Student: The target is a chromo domain-containing protein from Lagenidium giganteum: MRAPPPVLDRDGNPHYHVEAIVDARWKKGDLELQVKWLGYLTSQNTWESAEALRRDCPDVVRACEADHPRWFARA

The starting design is a nanobody, numbered sequentially along its chain: QVQLVETGGGLVQAGGSLRLSCVASGGTSNIVALGWFRQAPGKERDFVAGIIWSDGKTYYQDSVKGRFTISRDNAKNTVYLQMNSLKPEDTAVYYCKAFVPISPTSRLHDAVWGRGTLVTVSS

Predicted complex (target, then binder):
């Protein structure tokens, strides 16, 4: 099965659809979140900067932070 | 690094046509999508039309559907906007915008803008 292409939203921005945020890690003071992408295999998950995800997918990150506040705490 | 140059703007009477070109250079194999945006005086920059690089699917703002056509020439790394049945409210600076991955493995994007080309539609 072919990997789904991105779609443009009504503001003309491309999106791959986030299915879930499945893990987190801190890398030299930067938070990264592991993303499962809708229509992609789990082996195709990517680690994305939480800062970049918050810019592009703010609702997804907000929900993730509510569900996993300890992931976002530095310490 | 991707660079974009728009051409084809000018003055045209209402009901007329123009064809805009956006030539992409530098690192173009990574382009995910390319779009046309416009900014009328005193307004924010608004989406007009876009094309997904991998499958060629096109998207249009409702106000331009049936009048504007976005197309791509794969051989020249060029995207066109054919604008027909132009109206005075189409007057704006038109910008080409390319979307490229933040990094080779990322599914998040950065954007690159062209400098813009002015389209003036007189009544």
């Amino acid at each position: 099965m072919r990997a789904p292409p991105p779609v443009l939203d009504r503001d003309g921005n491309p999106h791959y659809h986030v299915e879930a945020i499945v893990d987190a890690r801190w890398k030299k003071g930067d938070l990264e979140l592991q993303v499962k992408w809708l229509g992609y295999l789990t082996s195709q998950n990517t680690w994305e900067s939480a800062e970049a995800l918050r810019r592009d997918c703010p609702d997804v990150v907000r929900a993730c932070e509510a569900d996993h506040p300890r992931w976002f705490a530095r310490a | 690094q991707v660079q974009l140059v728009e051409t084809g703007g000018g003055l045209v009477q209402a009901g007329g046509s123009l064809r805009l070109s956006c030539v992409a250079s530098g690192g173009t194999s990574n382009i995910v999508a390319l779009g046309w945006f416009r900014q009328a005086p005193g307004k924010e920059r608004d989406f007009v039309a876009g094309i997904i690089w991998s499958d060629g699917k096109t998207y249009y703002q409702d106000s331009v559907k049936g009048r504007f056509t976005i197309s791509r020439d794969n051989a020249k790394n060029t995207v066109y906007l054919q604008m027909n049945s132009l109206k005075p409210e189409d007057t704006a600076v038109y910008y080409c915008k390319a979307f490229v991955p933040i990094s080779p493995t990322s599914r998040l994007h950065d954007a690159v803008w062209g400098r813009g080309t002015l389209v003036t539609v007189s009544s």

How does it sit on the target?

Tutor: The poses and binding outcomes here are all computational estimates, and none has been measured. The binder's CDR2 residues I52, D55 and Y59 lie along the target's P5 to L8 stretch, while framework F37 and F47, CDR1's A33 and CDR3's F99 cover parts of L8 to P14. Further along CDR3, R107 meets the target's aromatic Y16, W37 and Y40, S106 hydrogen-bonds to its E48, L108 reaches its helix at A52, L53 and D56, and H109 rests on its P14 and Y16. This design is our first baseline.

Student: What does V100G, in CDR3, do to complex formation?

Tutor: Complex formation is predicted to be disfavoured. V100 has no steady target contact, whereas glycine makes a backbone hydrogen bond to the target's Y16. But the pose shifts: the binder's I102 moves onto the aromatic cluster, and the S106 bond to E48 goes, along with F47's contact with L8 and F99's with N13. Valine may help hold the loop in shape.

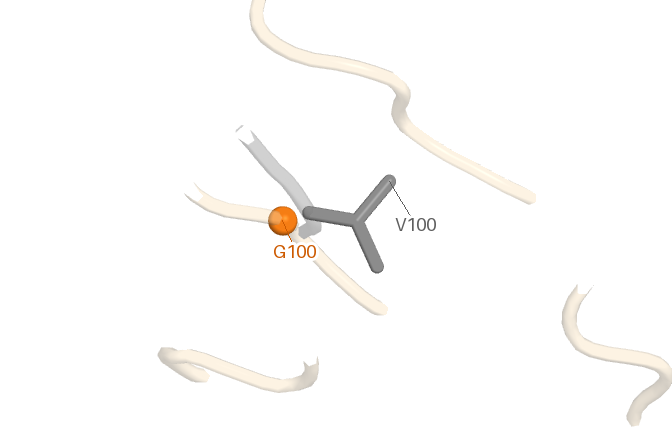
V100G with the old binder laid onto the new pose and no target residue near enough to draw; close-ups show old side chains gray, new ones orange and target residues blue. Only one of the repeated predictions is pictured each time, with dashes for its possible hydrogen bonds; the text follows the consensus of the predictions, so the two can differ.

Student: Does Y59W+I102E raise, lower or preserve binding?

Tutor: It is predicted to lower it. Y59 lies against the target's V7 and L8, and I102 only grazes its A52 and R55. The mutant cannot be placed reliably, so either the larger ring or the new charge could be responsible.

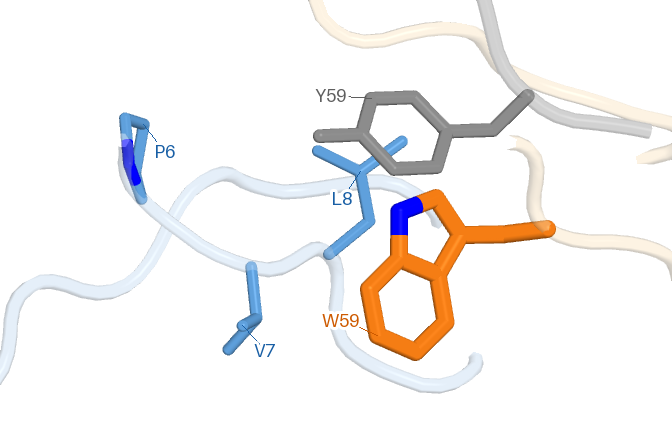
Y59W beside the target's P6, V7 and L8.

Student: How would you characterise I52Y+R107I?

Tutor: Modelled binding is greatly impaired. The pair alters both the residue covering the target's P6 to L8 and the one in its aromatic cluster. No dependable pose emerges, and the two effects cannot be separated.

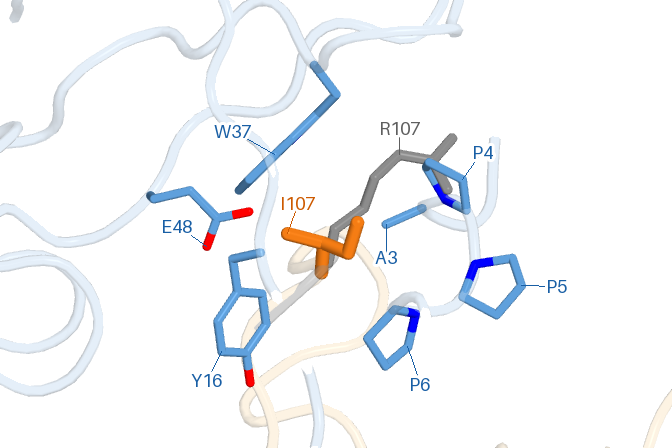
R107I with the target's A3 to P6, Y16, W37 and E48.

Student: Is I52A+I102V an improvement?

Tutor: No, a large predicted regression, with an uncertain pose. Both side chains shrink. I52 has far more target contact to lose than I102, which makes it the likelier cause, though this mutant cannot establish that.

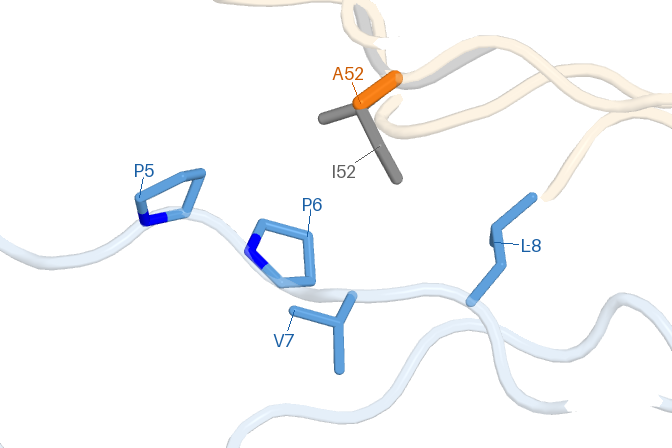
I52A laid onto the baseline pose, near the target's P5 to L8.

Student: What do you expect for the complex with I52D alone?

Tutor: It is predicted to be strongly disfavoured, and no trustworthy pose remains. Isoleucine sits against the nonpolar side chains of the target's P6, V7 and L8. Aspartate would probably pay to shed water there without finding a partner for its charge.

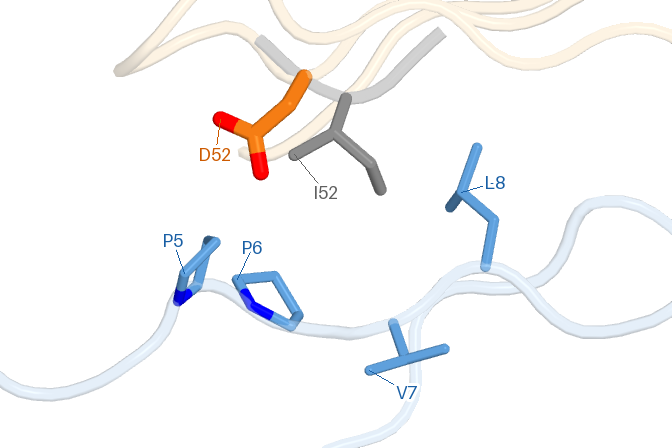
I52D next to the target's P5, P6, V7 and L8.

Student: Consider F99M. Which way does binding move?

Tutor: Sharply down, in the prediction. The F99 ring lies over the target's N13 and P14, and aromatic faces stack well on proline. Flexible methionine may be unable to supply that flat surface, though there is no reliable pose to check.

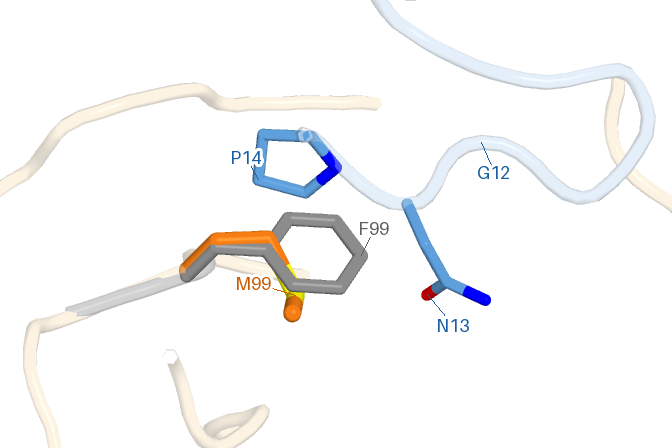
F99M by the target's G12, N13 and P14.

Student: Characterise the outcome of R107P.

Tutor: Impaired binding is predicted. Proline still touches the target's Y16, W37 and Y40, but it has no backbone NH, and the backbone hydrogen bond to E48 disappears. S106 loses E48 too, and L108 leaves E48 and A52 for T46. New bonds from the binder's T105 to the target's Q44 apparently do not compensate.

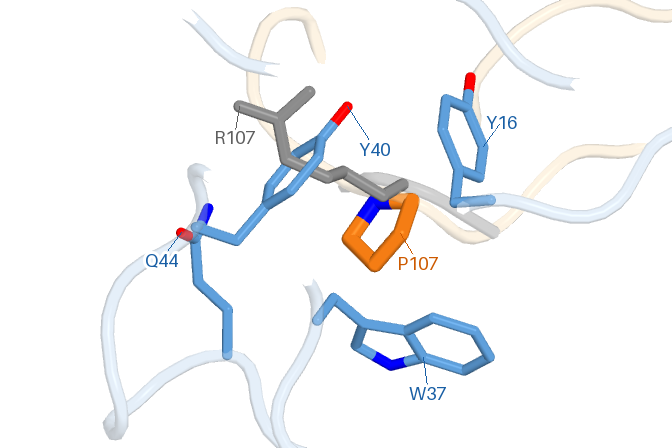
R107P with the target's Y16, W37, Y40 and Q44, the old binder laid onto the new pose.

Student: Does I52M+L108W improve on the baseline?

Tutor: No, it is computed to be far worse, and its placement is unresolved. I52 covers the target's P6 to L8, and L108 fits between E48 and the helix. Tryptophan could crowd that space, but methionine may share the blame.

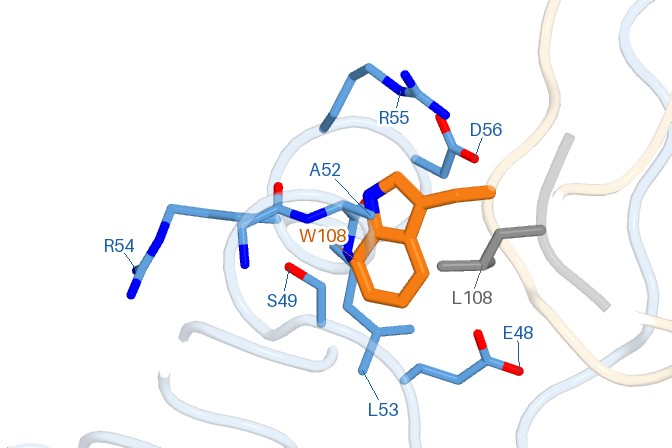
L108W laid onto the baseline pose, near the target's E48, S49 and E51 to D56.

Student: How does R107L affect complex formation?

Tutor: The prediction disfavours it. Leucine keeps the contacts with the target's Y16, W37 and Y40 and the backbone bond to E48, so the contacts alone do not explain this. Arginine's flat, charged tip can make cation–pi interactions with rings, which leucine cannot.

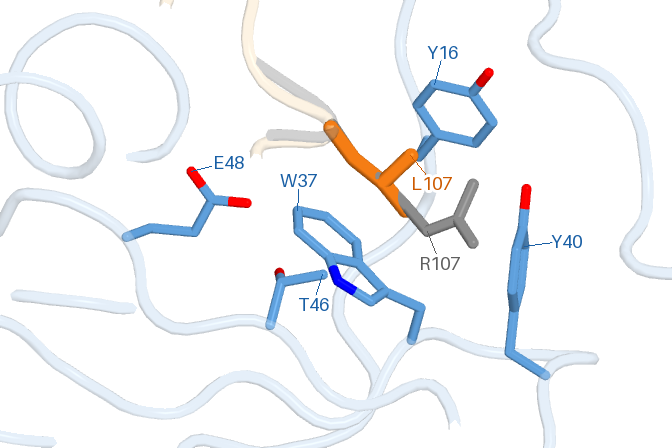
R107L among the target's Y16, W37, Y40, T46 and E48.

Student: Does G50I, in CDR2, raise or lower binding?

Tutor: It is expected to lower it greatly. G50 just brushes the target's L8, and the mutant has no credible pose. The absence of a side chain may be what leaves room for L8.

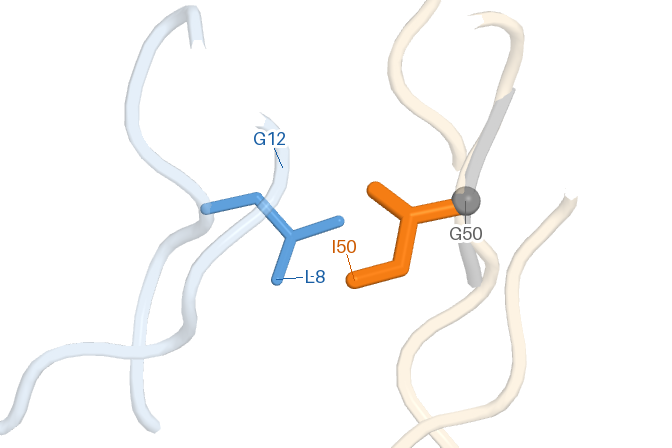
G50I laid onto the baseline pose, near the target's L8 and G12.

Student: What is the binding outcome of R107F?

Tutor: Improved binding is predicted, and this mutant becomes the baseline. Phenylalanine retains the target's Y16, W37 and Y40 and the backbone bond to E48, and also reaches T46. Since leucine falls short here, greasiness alone seems insufficient. A flat ring probably fits the surrounding aromatics better, and it needs no positive charge to do so.

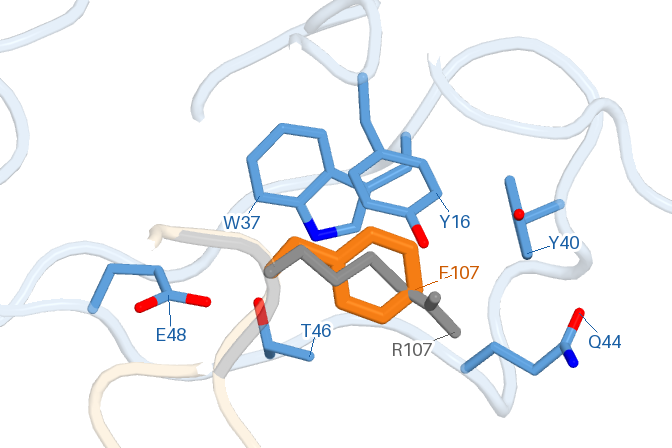
R107F with the target's Y16, W37, Y40, Q44, T46 and E48.

Student: Is D55N+Y59R a step forward?

Tutor: Yes, a predicted improvement, so both substitutions join the baseline. N55 touches the target's P5 more lightly than aspartate does. R59 gives up tyrosine's contact with V7, but runs along L8, D9 and R10 and hydrogen-bonds to the L8 backbone. This comes despite the like charge of R10 nearby, and despite framework F37 losing G12 and F47 losing L8. The new bond is a plausible reason, but neither substitution is tested alone.

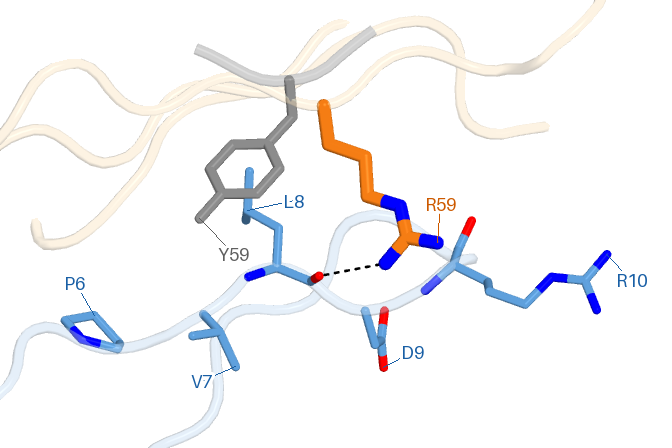
Y59R alongside the target's P6 to R10.

Student: What does H109M mean for the complex?

Tutor: Its formation is predicted to be favoured, and M109 is carried forward. In the baseline, H109 touches the target's P14 and Y16, bonds to the P14 backbone, and bonds through its own backbone to the target's R55. Methionine keeps only Y16, so the contacts do not account for the gain. Perhaps a pliable nonpolar chain sits more comfortably against that ring.

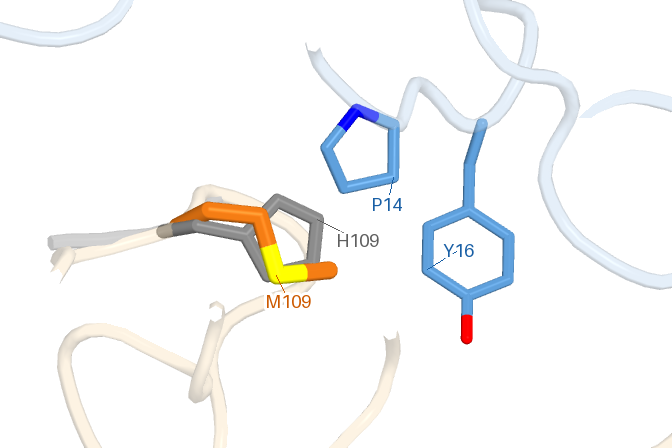
H109M beside the target's P14 and Y16.

Student: Consider I52V. Does it raise, lower or preserve binding?

Tutor: It is predicted to preserve it, and the baseline keeps isoleucine. Both residues touch the target's P6 and L8. Valine is also branched and nonpolar, so the extra carbon appears dispensable.

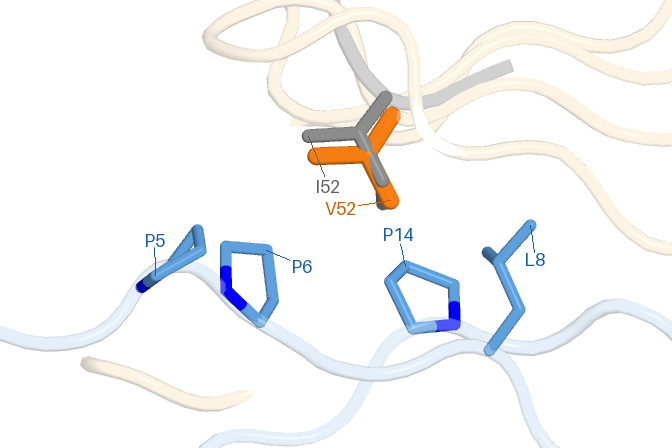
I52V near the target's P5, P6, L8 and P14.

Student: Characterise F107G.

Tutor: Predicted binding is severely impaired. The backbone bond to the target's E48 survives, but the contacts with Y16, W37, Y40 and T46 all vanish. That bond seems unable to make up for an empty pocket.

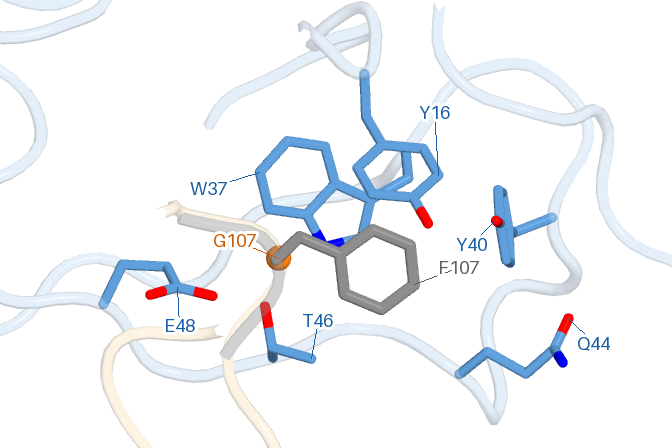
F107G with the target's Y16, W37, Y40, Q44, T46 and E48.

Student: Does A33L, in CDR1, represent an improvement?

Tutor: No, the model gives a large regression. Alanine touches only the target's P14, and leucine adds P6 and L8. Elsewhere F37 regains G12, F107 meets A3 and M109 meets P6, but I52 loses P6 and N55 loses P5. The extra bulk may push the target's N-terminal stretch away from CDR2, so added contacts need not mean a better fit.

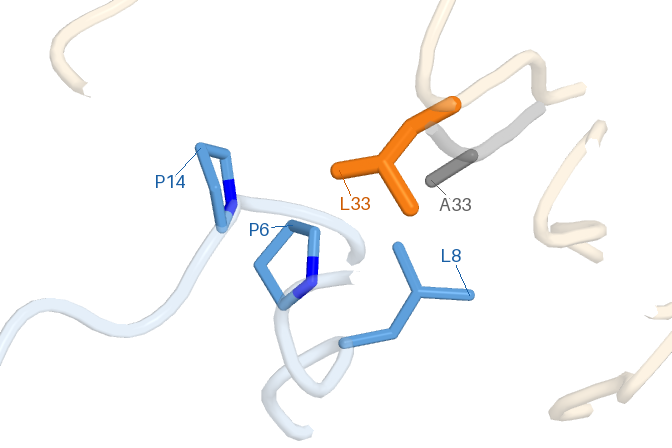
A33L against the target's P6, L8 and P14.

Student: Predict the effect of F107A on complex formation.

Tutor: It is computed to be heavily disfavoured. Alanine keeps the backbone bond to the target's E48 and still touches Y16 and W37, but cannot reach Y40 or T46. A methyl group probably fills too little of the pocket.

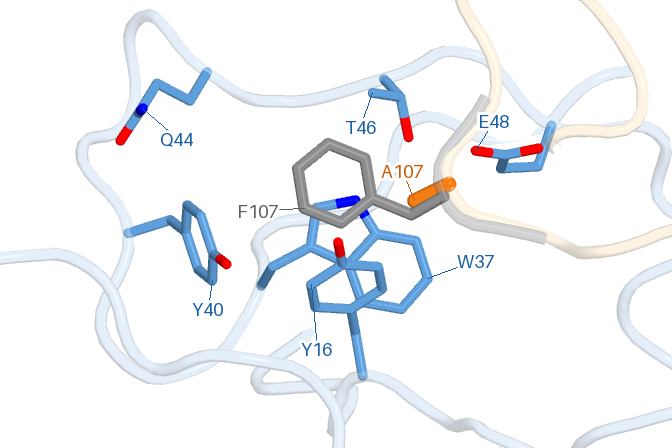
F107A amid the target's Y16, W37, Y40, Q44, T46 and E48.

Student: And S106N: is binding raised, lowered or preserved?

Tutor: Lowered a great deal, by prediction. Asparagine hydrogen-bonds to the target's E48 as serine does, but F107 loses its backbone bond to E48 and L108 loses A52. I52 picks up V7 and M109 picks up P14, apparently to little benefit. The longer side chain may hold the loop in a less suitable position.

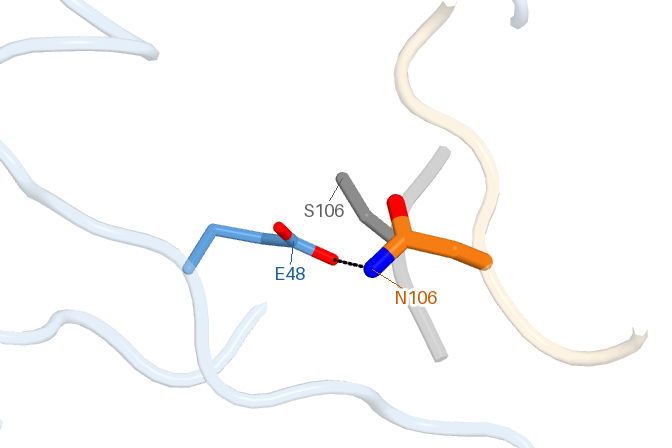
S106N next to the target's E48.

Student: Which design comes out best overall?

Tutor: The one carrying D55N+Y59R+R107F+H109M, which is predicted to bind far better than the start and has a confidently modelled interface: QVQLVETGGGLVQAGGSLRLSCVASGGTSNIVALGWFRQAPGKERDFVAGIIWSNGKTRYQDSVKGRFTISRDNAKNTVYLQMNSLKPEDTAVYYCKAFVPISPTSFLMDAVWGRGTLVTVSS

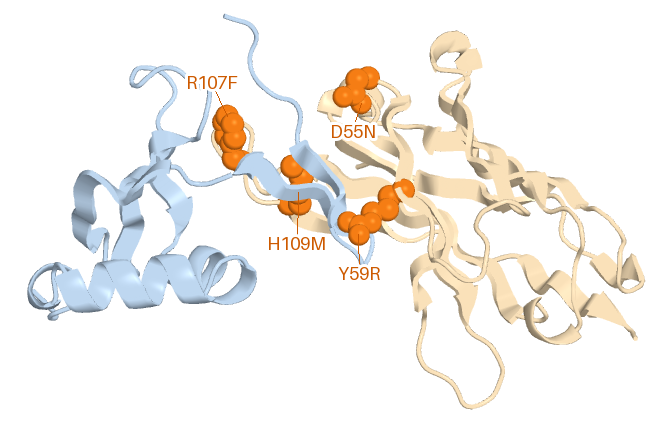
The whole final complex, with the target pale blue, the binder pale orange and the side chains that differ from the start as orange spheres.

Student: So what does this target want from a binder?

Tutor: The predictions favour an aromatic ring at binder position 107, filling the pocket formed by the target's Y16, W37, Y40 and T46. Phenylalanine does best among the residues tried, while leucine, proline, alanine and glycine all fall short. Around it, they favour a small serine at 106, so that its side chain and the 107 backbone can both bond to the target's E48, and methionine at 109 against Y16. L108 rests on the target's helix, though it is never varied alone.

Along the target's P5 to P14 stretch, they favour a branched nonpolar residue at binder position 52, either isoleucine or valine, and phenylalanine at 99 over N13 and P14. R59, bonded to the L8 backbone, is favoured together with N55.

They weigh against aspartate at 52, added bulk at 33, 50 or 106, and glycine at 100. Those last positions show that a small or barely contacting residue can matter, probably by leaving room for the target or by keeping the binder's loops in place.